Biochemist: A proline sits in a loop at this site on RuvA, the Holliday junction branch migration protein, here from Alistipes.
The target sequence is: MYEYISGPVAEVAPAYAVIDAGGVGYYLHISLETFSAIEHTETARLYVHYVVREDAQLLYGFATKTERELFRHLISVSGVGGNTARMILSTYSPRELQGIITSGNAVLLKNVKGLGLKTAQKIIVELSGKLMAPGADDG
Our starting minibinder, 74 residues long, is: QRRETRRRNRRLLREARREFRRQRRRFPGRRAEIERLLDPLDRRFPGGEDVDEEELMQYIVDQFIVLRYIIRNQ

The predicted pose of the binder on its target:
Amino acid sequence: MYEYISGPVAEVAPAYAVIDAGGVGYYLHISLETFSAIEHTETARLYVHYVVREDAQLLYGFATKTERELFRHLISVSGVGGNTARMILSTYSPRELQGIITSGNAVLLKNVKGLGLKTAQKIIVELSGKLMAPGADDG
Amino acid sequence: QRRETRRRNRRLLREARREFRRQRRRFPGRRAEIERLLDPLDRRFPGGEDVDEEELMQYIVDQFIVLRYIIRNQ
């Protein structure tokens, strides 16, 4: 269970980053938003969403906890997987996405490649109330 | 099941290529960079068969993210 991975940025590209932590290079799938945040940094801390499947282990990396929270909300919607969520977060910034969802703008959300109208509507219906809630404060 | 997977893979590749060509037309100043995404797609997955569908989808999404980077930063 990884909360974050922190260290030198060994490699960075629009779709992935490699963080060197303690001599281990961790390959993390990222969004364009996260790429923009770390593309010129020497070190980074990427918050992680970890997926384990029978034949694969995937690390998704995020520059902020807010972006990771949005990612987790997105993948909670039926028909939205990690790759679709990465595409959404690579098309719109977190603030833009929150506005699109809360305003119900399915047309703008459908601009995301790989996202059908039915799934875009589902995202709006399921998430508009959740994104309007107070911040995720456990305390 | 293999026949249906190959058919889906071919459809995914066809749709990705169509989209890259569309964006190439929309952004003629970035043509060379967009063509660098198209050329490996054709060579790496000729016909699209005999590849794991999830790996193909991940590759295509990675390429779309690079495409978004190209057209965002002109």
How do they meet?

Structural biologist: Mostly through the binder's third helix, which lies across that proline, target P14, and the target helix bearing N83, R86 and M87. The structures and binding outcomes are all predictions, with no experiment behind them. Substitutions are always in the binder, and the best design so far is the parent sequence.

Biochemist: Binder F64 rests on target M87 and K113, and I65 on target P14, A15, R86 and S90. Does F64→Y/I65→L weaken the interaction?

Structural biologist: No, the predicted interaction is essentially unaffected, and the parent sequence stays. Y64 keeps only target M87, while L65 trades target R86 for S31 and L32. These similar side chains seem to redistribute contacts without net gain.

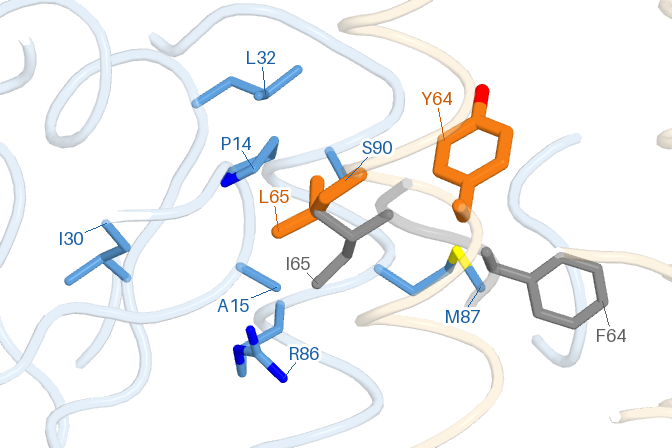
F64→Y/I65→L near target P14, A15 and M87, with old side chains gray, new ones orange and target residues blue. These views use one predicted model apiece and draw its polar contacts as dashes; the description keeps to bonds found in a majority of the models.

Biochemist: Binder V61 lies against target N83. What's the verdict on V61→L/F64→Y?

Structural biologist: Unfavorable: weaker predicted binding. Both residues keep their partners, so the contacts don't explain it. Since Y64 is tolerated in the previous design, I suspect leucine is too long for position 61.

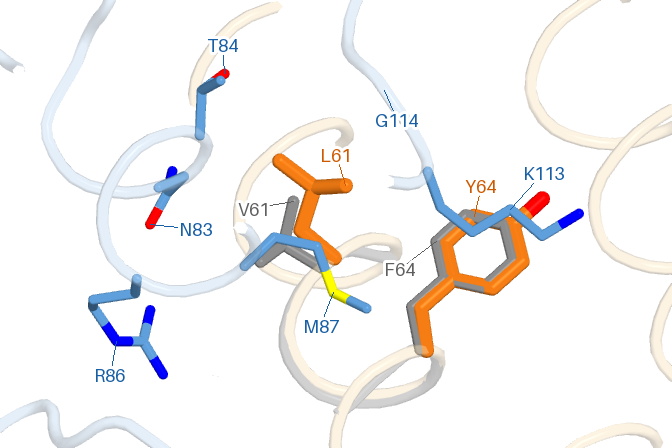
V61→L/F64→Y beside target N83, M87 and K113.

Biochemist: Binder E54 grazes target R53 and N83, and R72 grazes target L32 and S36. Does E54→W/R72→F make the binder stickier?

Structural biologist: No, it is predicted to be less sticky. W54 settles against target R53 and L58, but F72 finds no lasting partner. Aromatic bulk at these edges apparently doesn't repay the loss of the charged residues.

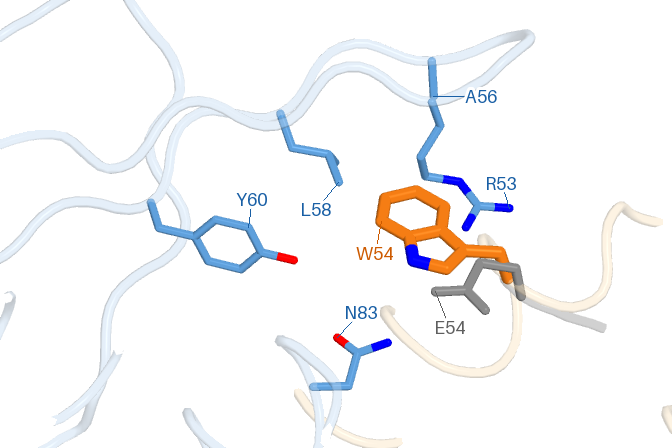
E54→W near target R53 and L58.

Biochemist: Binder E19 forms a salt bridge with target K113, and Y69 covers target P14, L32 and F35. Imagine E19→W/Y69→V. How would affinity compare?

Structural biologist: Predicted affinity is far lower. W19 touches target K113 but cannot pair with its charge, and V69 no longer reaches target L32. Losing the ion pair and shrinking a hydrophobic contact could both contribute.

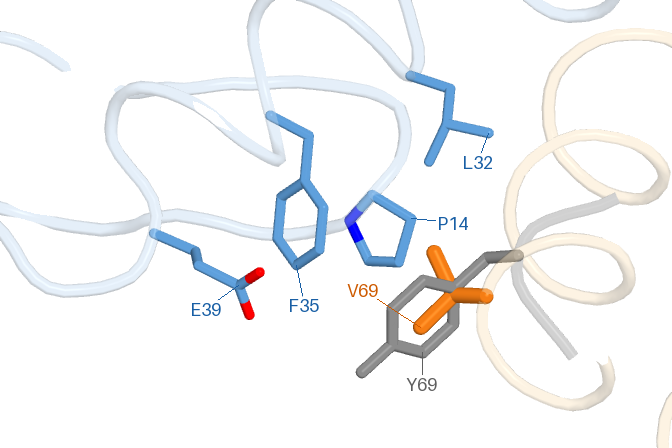
Y69→V facing target P14, L32 and F35.

Biochemist: V61→S/R72→V alters the valine on target N83 and the arginine brushing target L32 and S36. Does the binder attach better?

Structural biologist: No, about as before in the prediction, so we keep the parent sequence. S61 still meets target N83, binder Q58 gains a hydrogen bond to that asparagine, and V72 skims target L32. A small polar residue seems acceptable at 61.

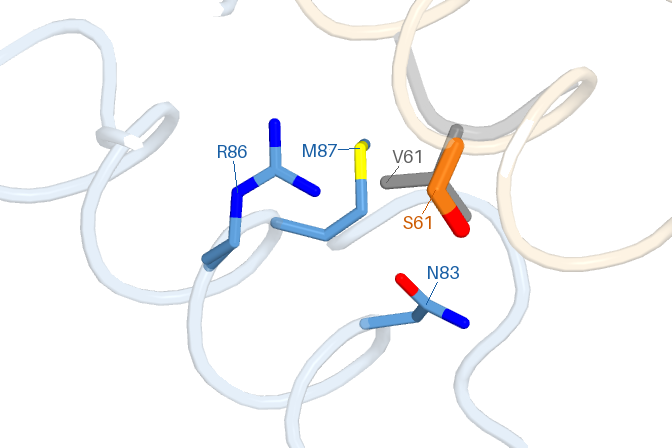
V61→S next to target N83, R86 and M87.

Biochemist: Does E19→K/V61→L, replacing the partners of target K113 and N83, weaken the interaction?

Structural biologist: Yes, the predicted weakening is large, and no reliable binding arrangement emerges. With no contacts to read, I can only infer that lysine repels target K113, on top of possible crowding by L61.

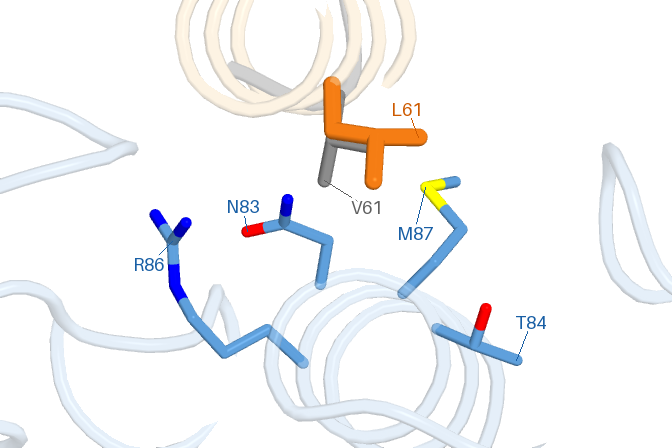
V61→L with target N83, R86 and M87.

Biochemist: Binder R68 leans on target M87 and T91 and hydrogen-bonds to the T91 backbone. What's the verdict when it changes along with the salt-bridging E19, in E19→K/R68→K?

Structural biologist: Unfavorable: binding is predicted to weaken. K68 retains the packing without the hydrogen bond, and K19 only skims target K113 and G114. Putting a positive charge where the salt bridge was is a plausible cause.

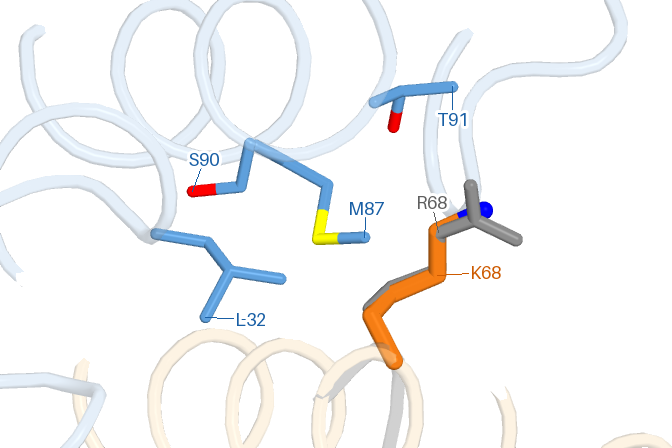
R68→K beside target M87 and T91.

Biochemist: E19→W/E54→Q removes two glutamates, one paired with target K113 and one loosely near target R53 and N83. Is that stickier?

Structural biologist: No, less sticky in the model. W19 lies against target K113, and Q54 remains marginal, near target R53, D55 and N83. Packing on the lysine seems a poor replacement for pairing with its charge.

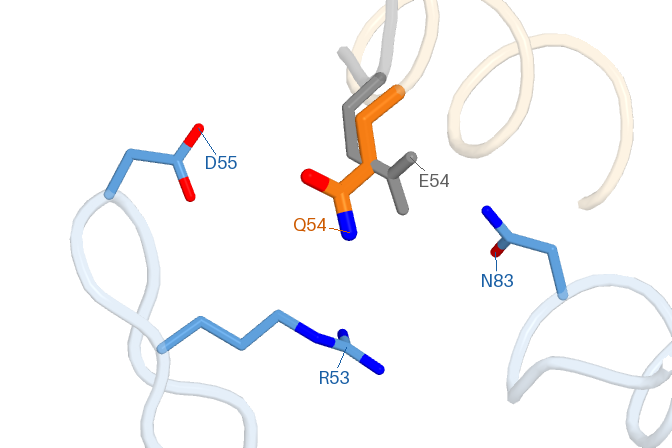
E54→Q near target R53, D55 and N83.

Biochemist: Imagine E54→T/R68→Q, changing that loose glutamate and the arginine bonded to the backbone of target T91. How would affinity compare?

Structural biologist: Predicted affinity is comparable, and the parent sequence stands. T54 stays peripheral and Q68 shifts to target L32. Binder R72 now hydrogen-bonds to the backbone of target S90 and T91, which may compensate for R68.

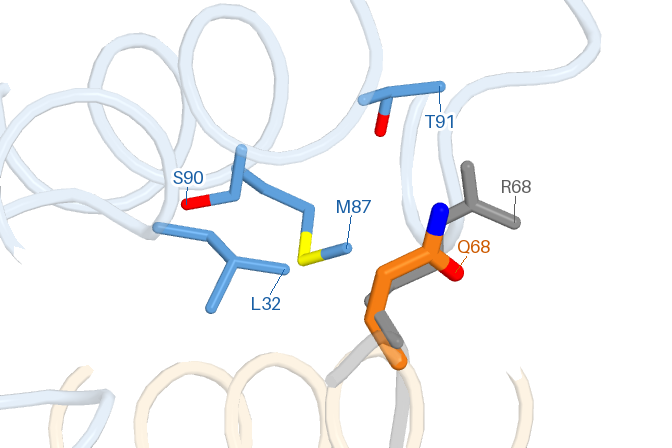
R68→Q among target L32, M87, S90 and T91.

Biochemist: With E19→Q/E54→D, again at the glutamates by target K113 and R53, does the binder attach better?

Structural biologist: No, it is predicted to attach less well. D54 gains a salt bridge to target R53, but Q19 hardly reaches target K113. Glutamine is nearly glutamate's shape, which suggests that the charge at 19 matters.

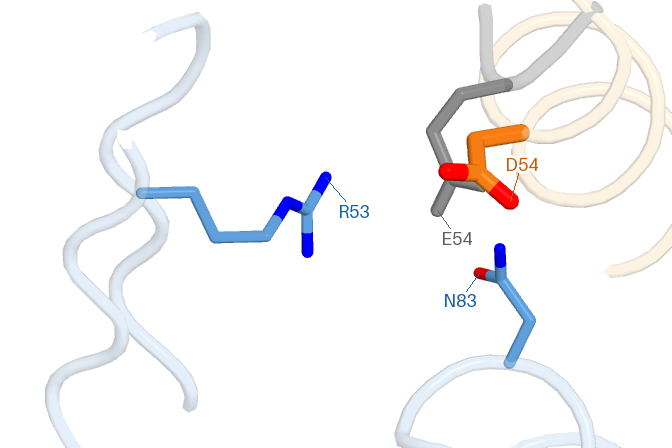
E54→D near target R53 and N83.

Biochemist: Binder I65 nestles among target P14, A15, R86 and S90, and V66 also touches P14. Does I65→H/V66→F weaken the interaction?

Structural biologist: Yes, severely in the prediction, which yields no trustworthy placement of the binder. Two rings, one of them polar, may not fit where compact aliphatic groups meet the proline, though I can't separate their effects.

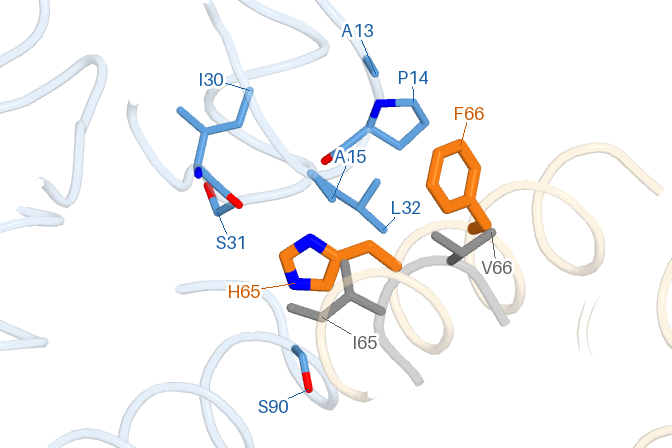
I65→H/V66→F around target P14, A15 and S90.

Biochemist: Binder Q58 hydrogen-bonds to target H29 and packs against H29 and N83, while E54 grazes target R53 and N83. What's the verdict on E54→M/Q58→N?

Structural biologist: Unfavorable, with weaker computed binding. M54 rests on target R53, but N58 makes only glancing contacts and loses the hydrogen bond. Being one methylene shorter, asparagine probably cannot fill glutamine's place.

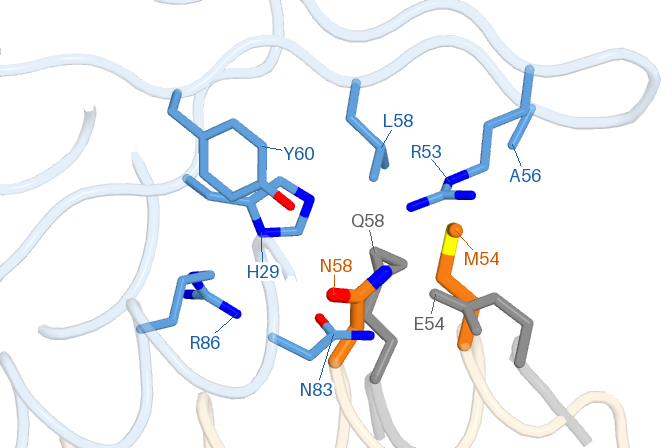
E54→M/Q58→N near target H29, R53 and N83.

Biochemist: Does E19→M/V66→E, at the residues facing target K113 and P14, make the binder stickier?

Structural biologist: No, it is predicted to be far less sticky. Both still touch their partners, but M19 cannot form the salt bridge, and E66 presses a charge against a nonpolar ring. Each could be costly.

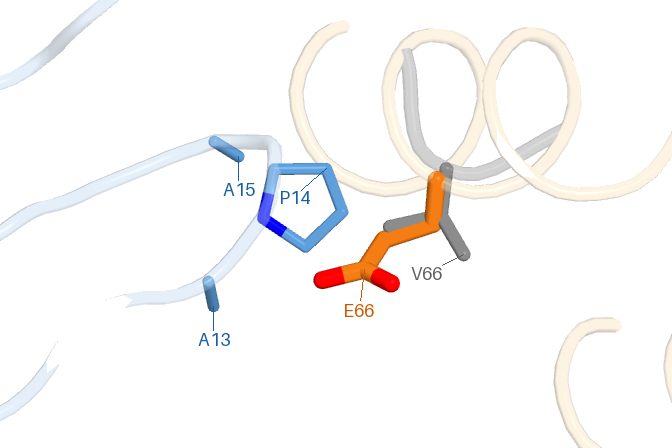
V66→E beside target P14 and A15.

Biochemist: Imagine E54→D/R68→M, at the glutamate skimming target R53 and the arginine on target M87 and T91. How would affinity compare?

Structural biologist: It is roughly unchanged in the prediction, so the parent sequence remains. D54 stays marginal and M68 lies on target M87 and S90. Binder R72 gains a bond to the target S90 backbone, while Q58 loses its bond to target H29. Position 68 apparently needs no charge. D54 being tolerated here also points to Q19 as the problem in their shared design.

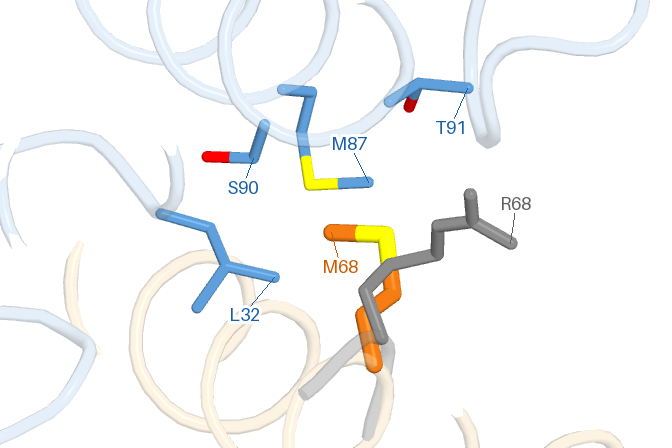
R68→M against target M87 and S90.

Biochemist: Binder M57 only brushes target N83, while V61 sits against it. After M57→I/V61→T, does the binder attach better?

Structural biologist: Yes, it is predicted to attach better, and this becomes the parent sequence. I57 and T61 both pack against target N83. Isoleucine may fit more snugly, and threonine keeps valine's size while offering a hydroxyl near a polar amide. The credit belongs to the pair.

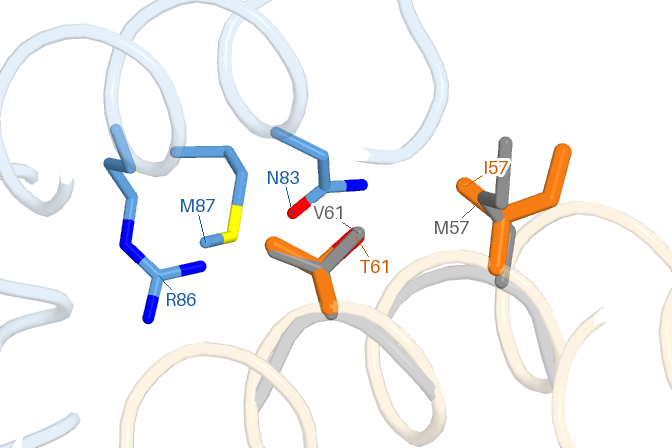
M57→I/V61→T around target N83.

Biochemist: Binder Q63 has no persistent target contact. R68 now touches target L32 and T91, still bonding to the T91 backbone. Does Q63→A/R68→L weaken the interaction?

Structural biologist: No, the predicted interaction tightens, and both substitutions carry forward. L68 packs against target M87 and S90, binder I65 adds target L32, and binder R72 hydrogen-bonds to the backbone of target S90 and T91. Leucine may supply nonpolar packing while R72 takes over the polar role. A63 makes no contact but could stabilize the helix.

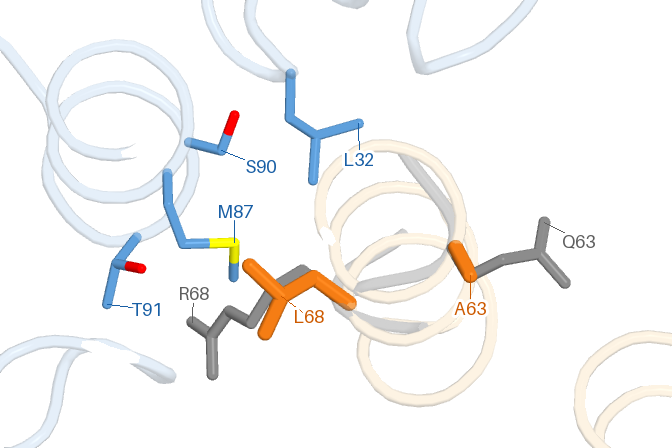
Q63→A/R68→L with target M87, S90 and T91.

Biochemist: Binder F64 lies on target M87 and K113, and I65 now on target P14, A15, L32 and R86. What's the verdict on F64→I/I65→V?

Structural biologist: Unfavorable: weaker predicted binding. I64 keeps both partners, but V65 reaches only target P14 and A15. Valine probably underfills the space, though losing the ring at 64 may also count.

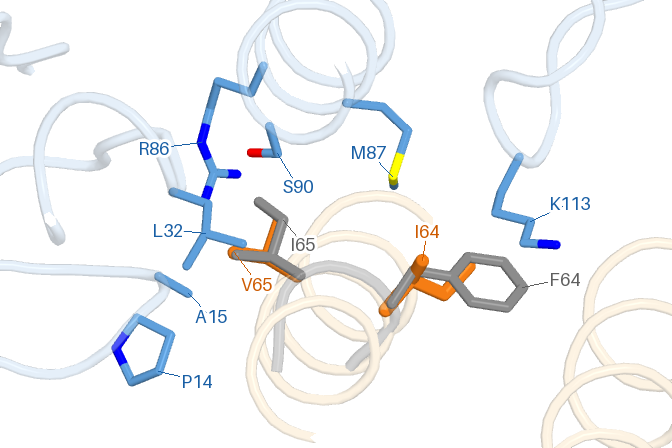
F64→I/I65→V among target P14, A15, L32, M87 and K113.

Biochemist: Binder D62 touches target A15 and forms a salt bridge with target R86, while E54 just grazes target N83. Is E54→N/D62→Q stickier?

Structural biologist: No, less sticky by prediction. N54 drifts out of contact. Q62 keeps target A15 and hydrogen-bonds to target Y27, but the salt bridge is gone. Since 54 tolerates a neutral residue in an earlier design, the lost charge at 62 is the likelier cause.

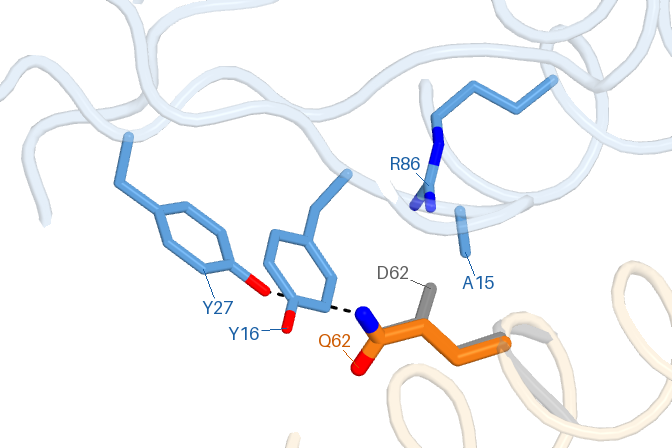
D62→Q near target A15, Y27 and R86.

Biochemist: Neither binder E35, in the second helix, nor F45, in the following loop, steadily touches the target. Imagine E35→Q/F45→Y. How would affinity compare?

Structural biologist: Predicted affinity is higher, making this the parent sequence. Neither new residue makes steady contact either, but binder P40 and L41 now meet target Y16, and binder R44 meets target Y27. Some packing by binder E19, F64 and V66 is lost. The effect looks indirect, perhaps a repositioning of the second helix.

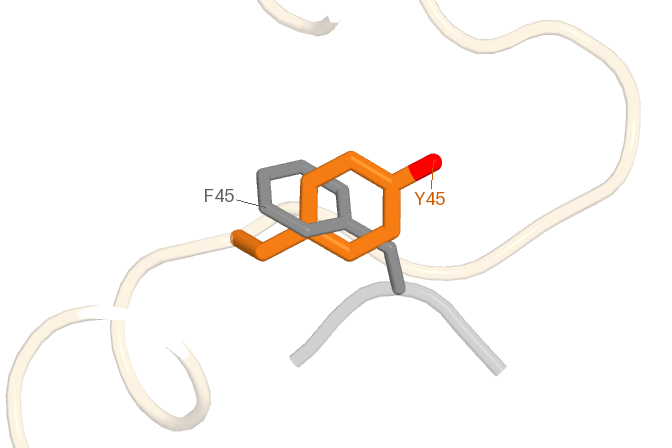
F45→Y with the old binder laid onto the new pose, and no target residue close enough to draw.

Biochemist: Which design is best overall?

Structural biologist: That one, combining E35→Q/F45→Y/M57→I/V61→T/Q63→A/R68→L. It is predicted to bind far better than the start, with a confidently modelled interface.
Its sequence is: QRRETRRRNRRLLREARREFRRQRRRFPGRRAEIQRLLDPLDRRYPGGEDVDEEELIQYITDAFIVLLYIIRNQ

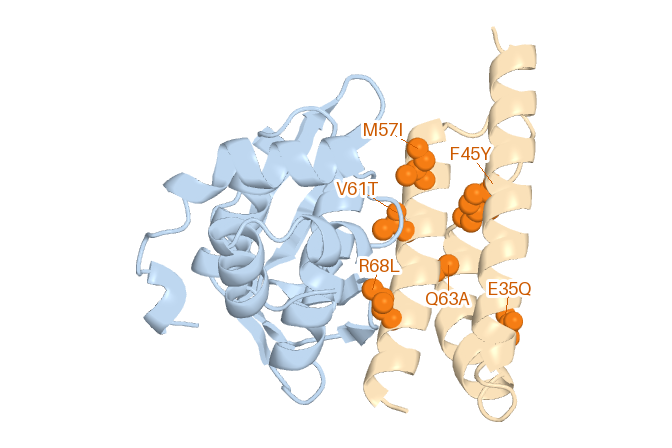
The whole final complex, with the target pale blue, the binder pale orange and side chains that differ from the start as orange spheres.

Biochemist: So what does this target want from a binder?

Structural biologist: The predictions favor a hydrophobic core around target P14, A15, L32 and F35, supplied by an isoleucine or leucine at binder 65 and a large ring such as Y69. Acidic residues at binder 19 and 62 pair with target K113 and R86. Binder Q58 reaches target H29, and the branched I57 and T61 flank target N83. Binder L68 and R72 cover the area around target S90, with the arginine bonding to the backbone, and the second helix adds packing on target Y16 and Y27.

With substitutions made in pairs, individual roles remain inferences. Still, the predictions argue against removing either salt bridge, placing leucine at 61, shortening 58, 65 or 69, or putting bulky rings or a charge at 65 and 66 beside the target's proline. Extra contacts at binder 54 bring no evident benefit.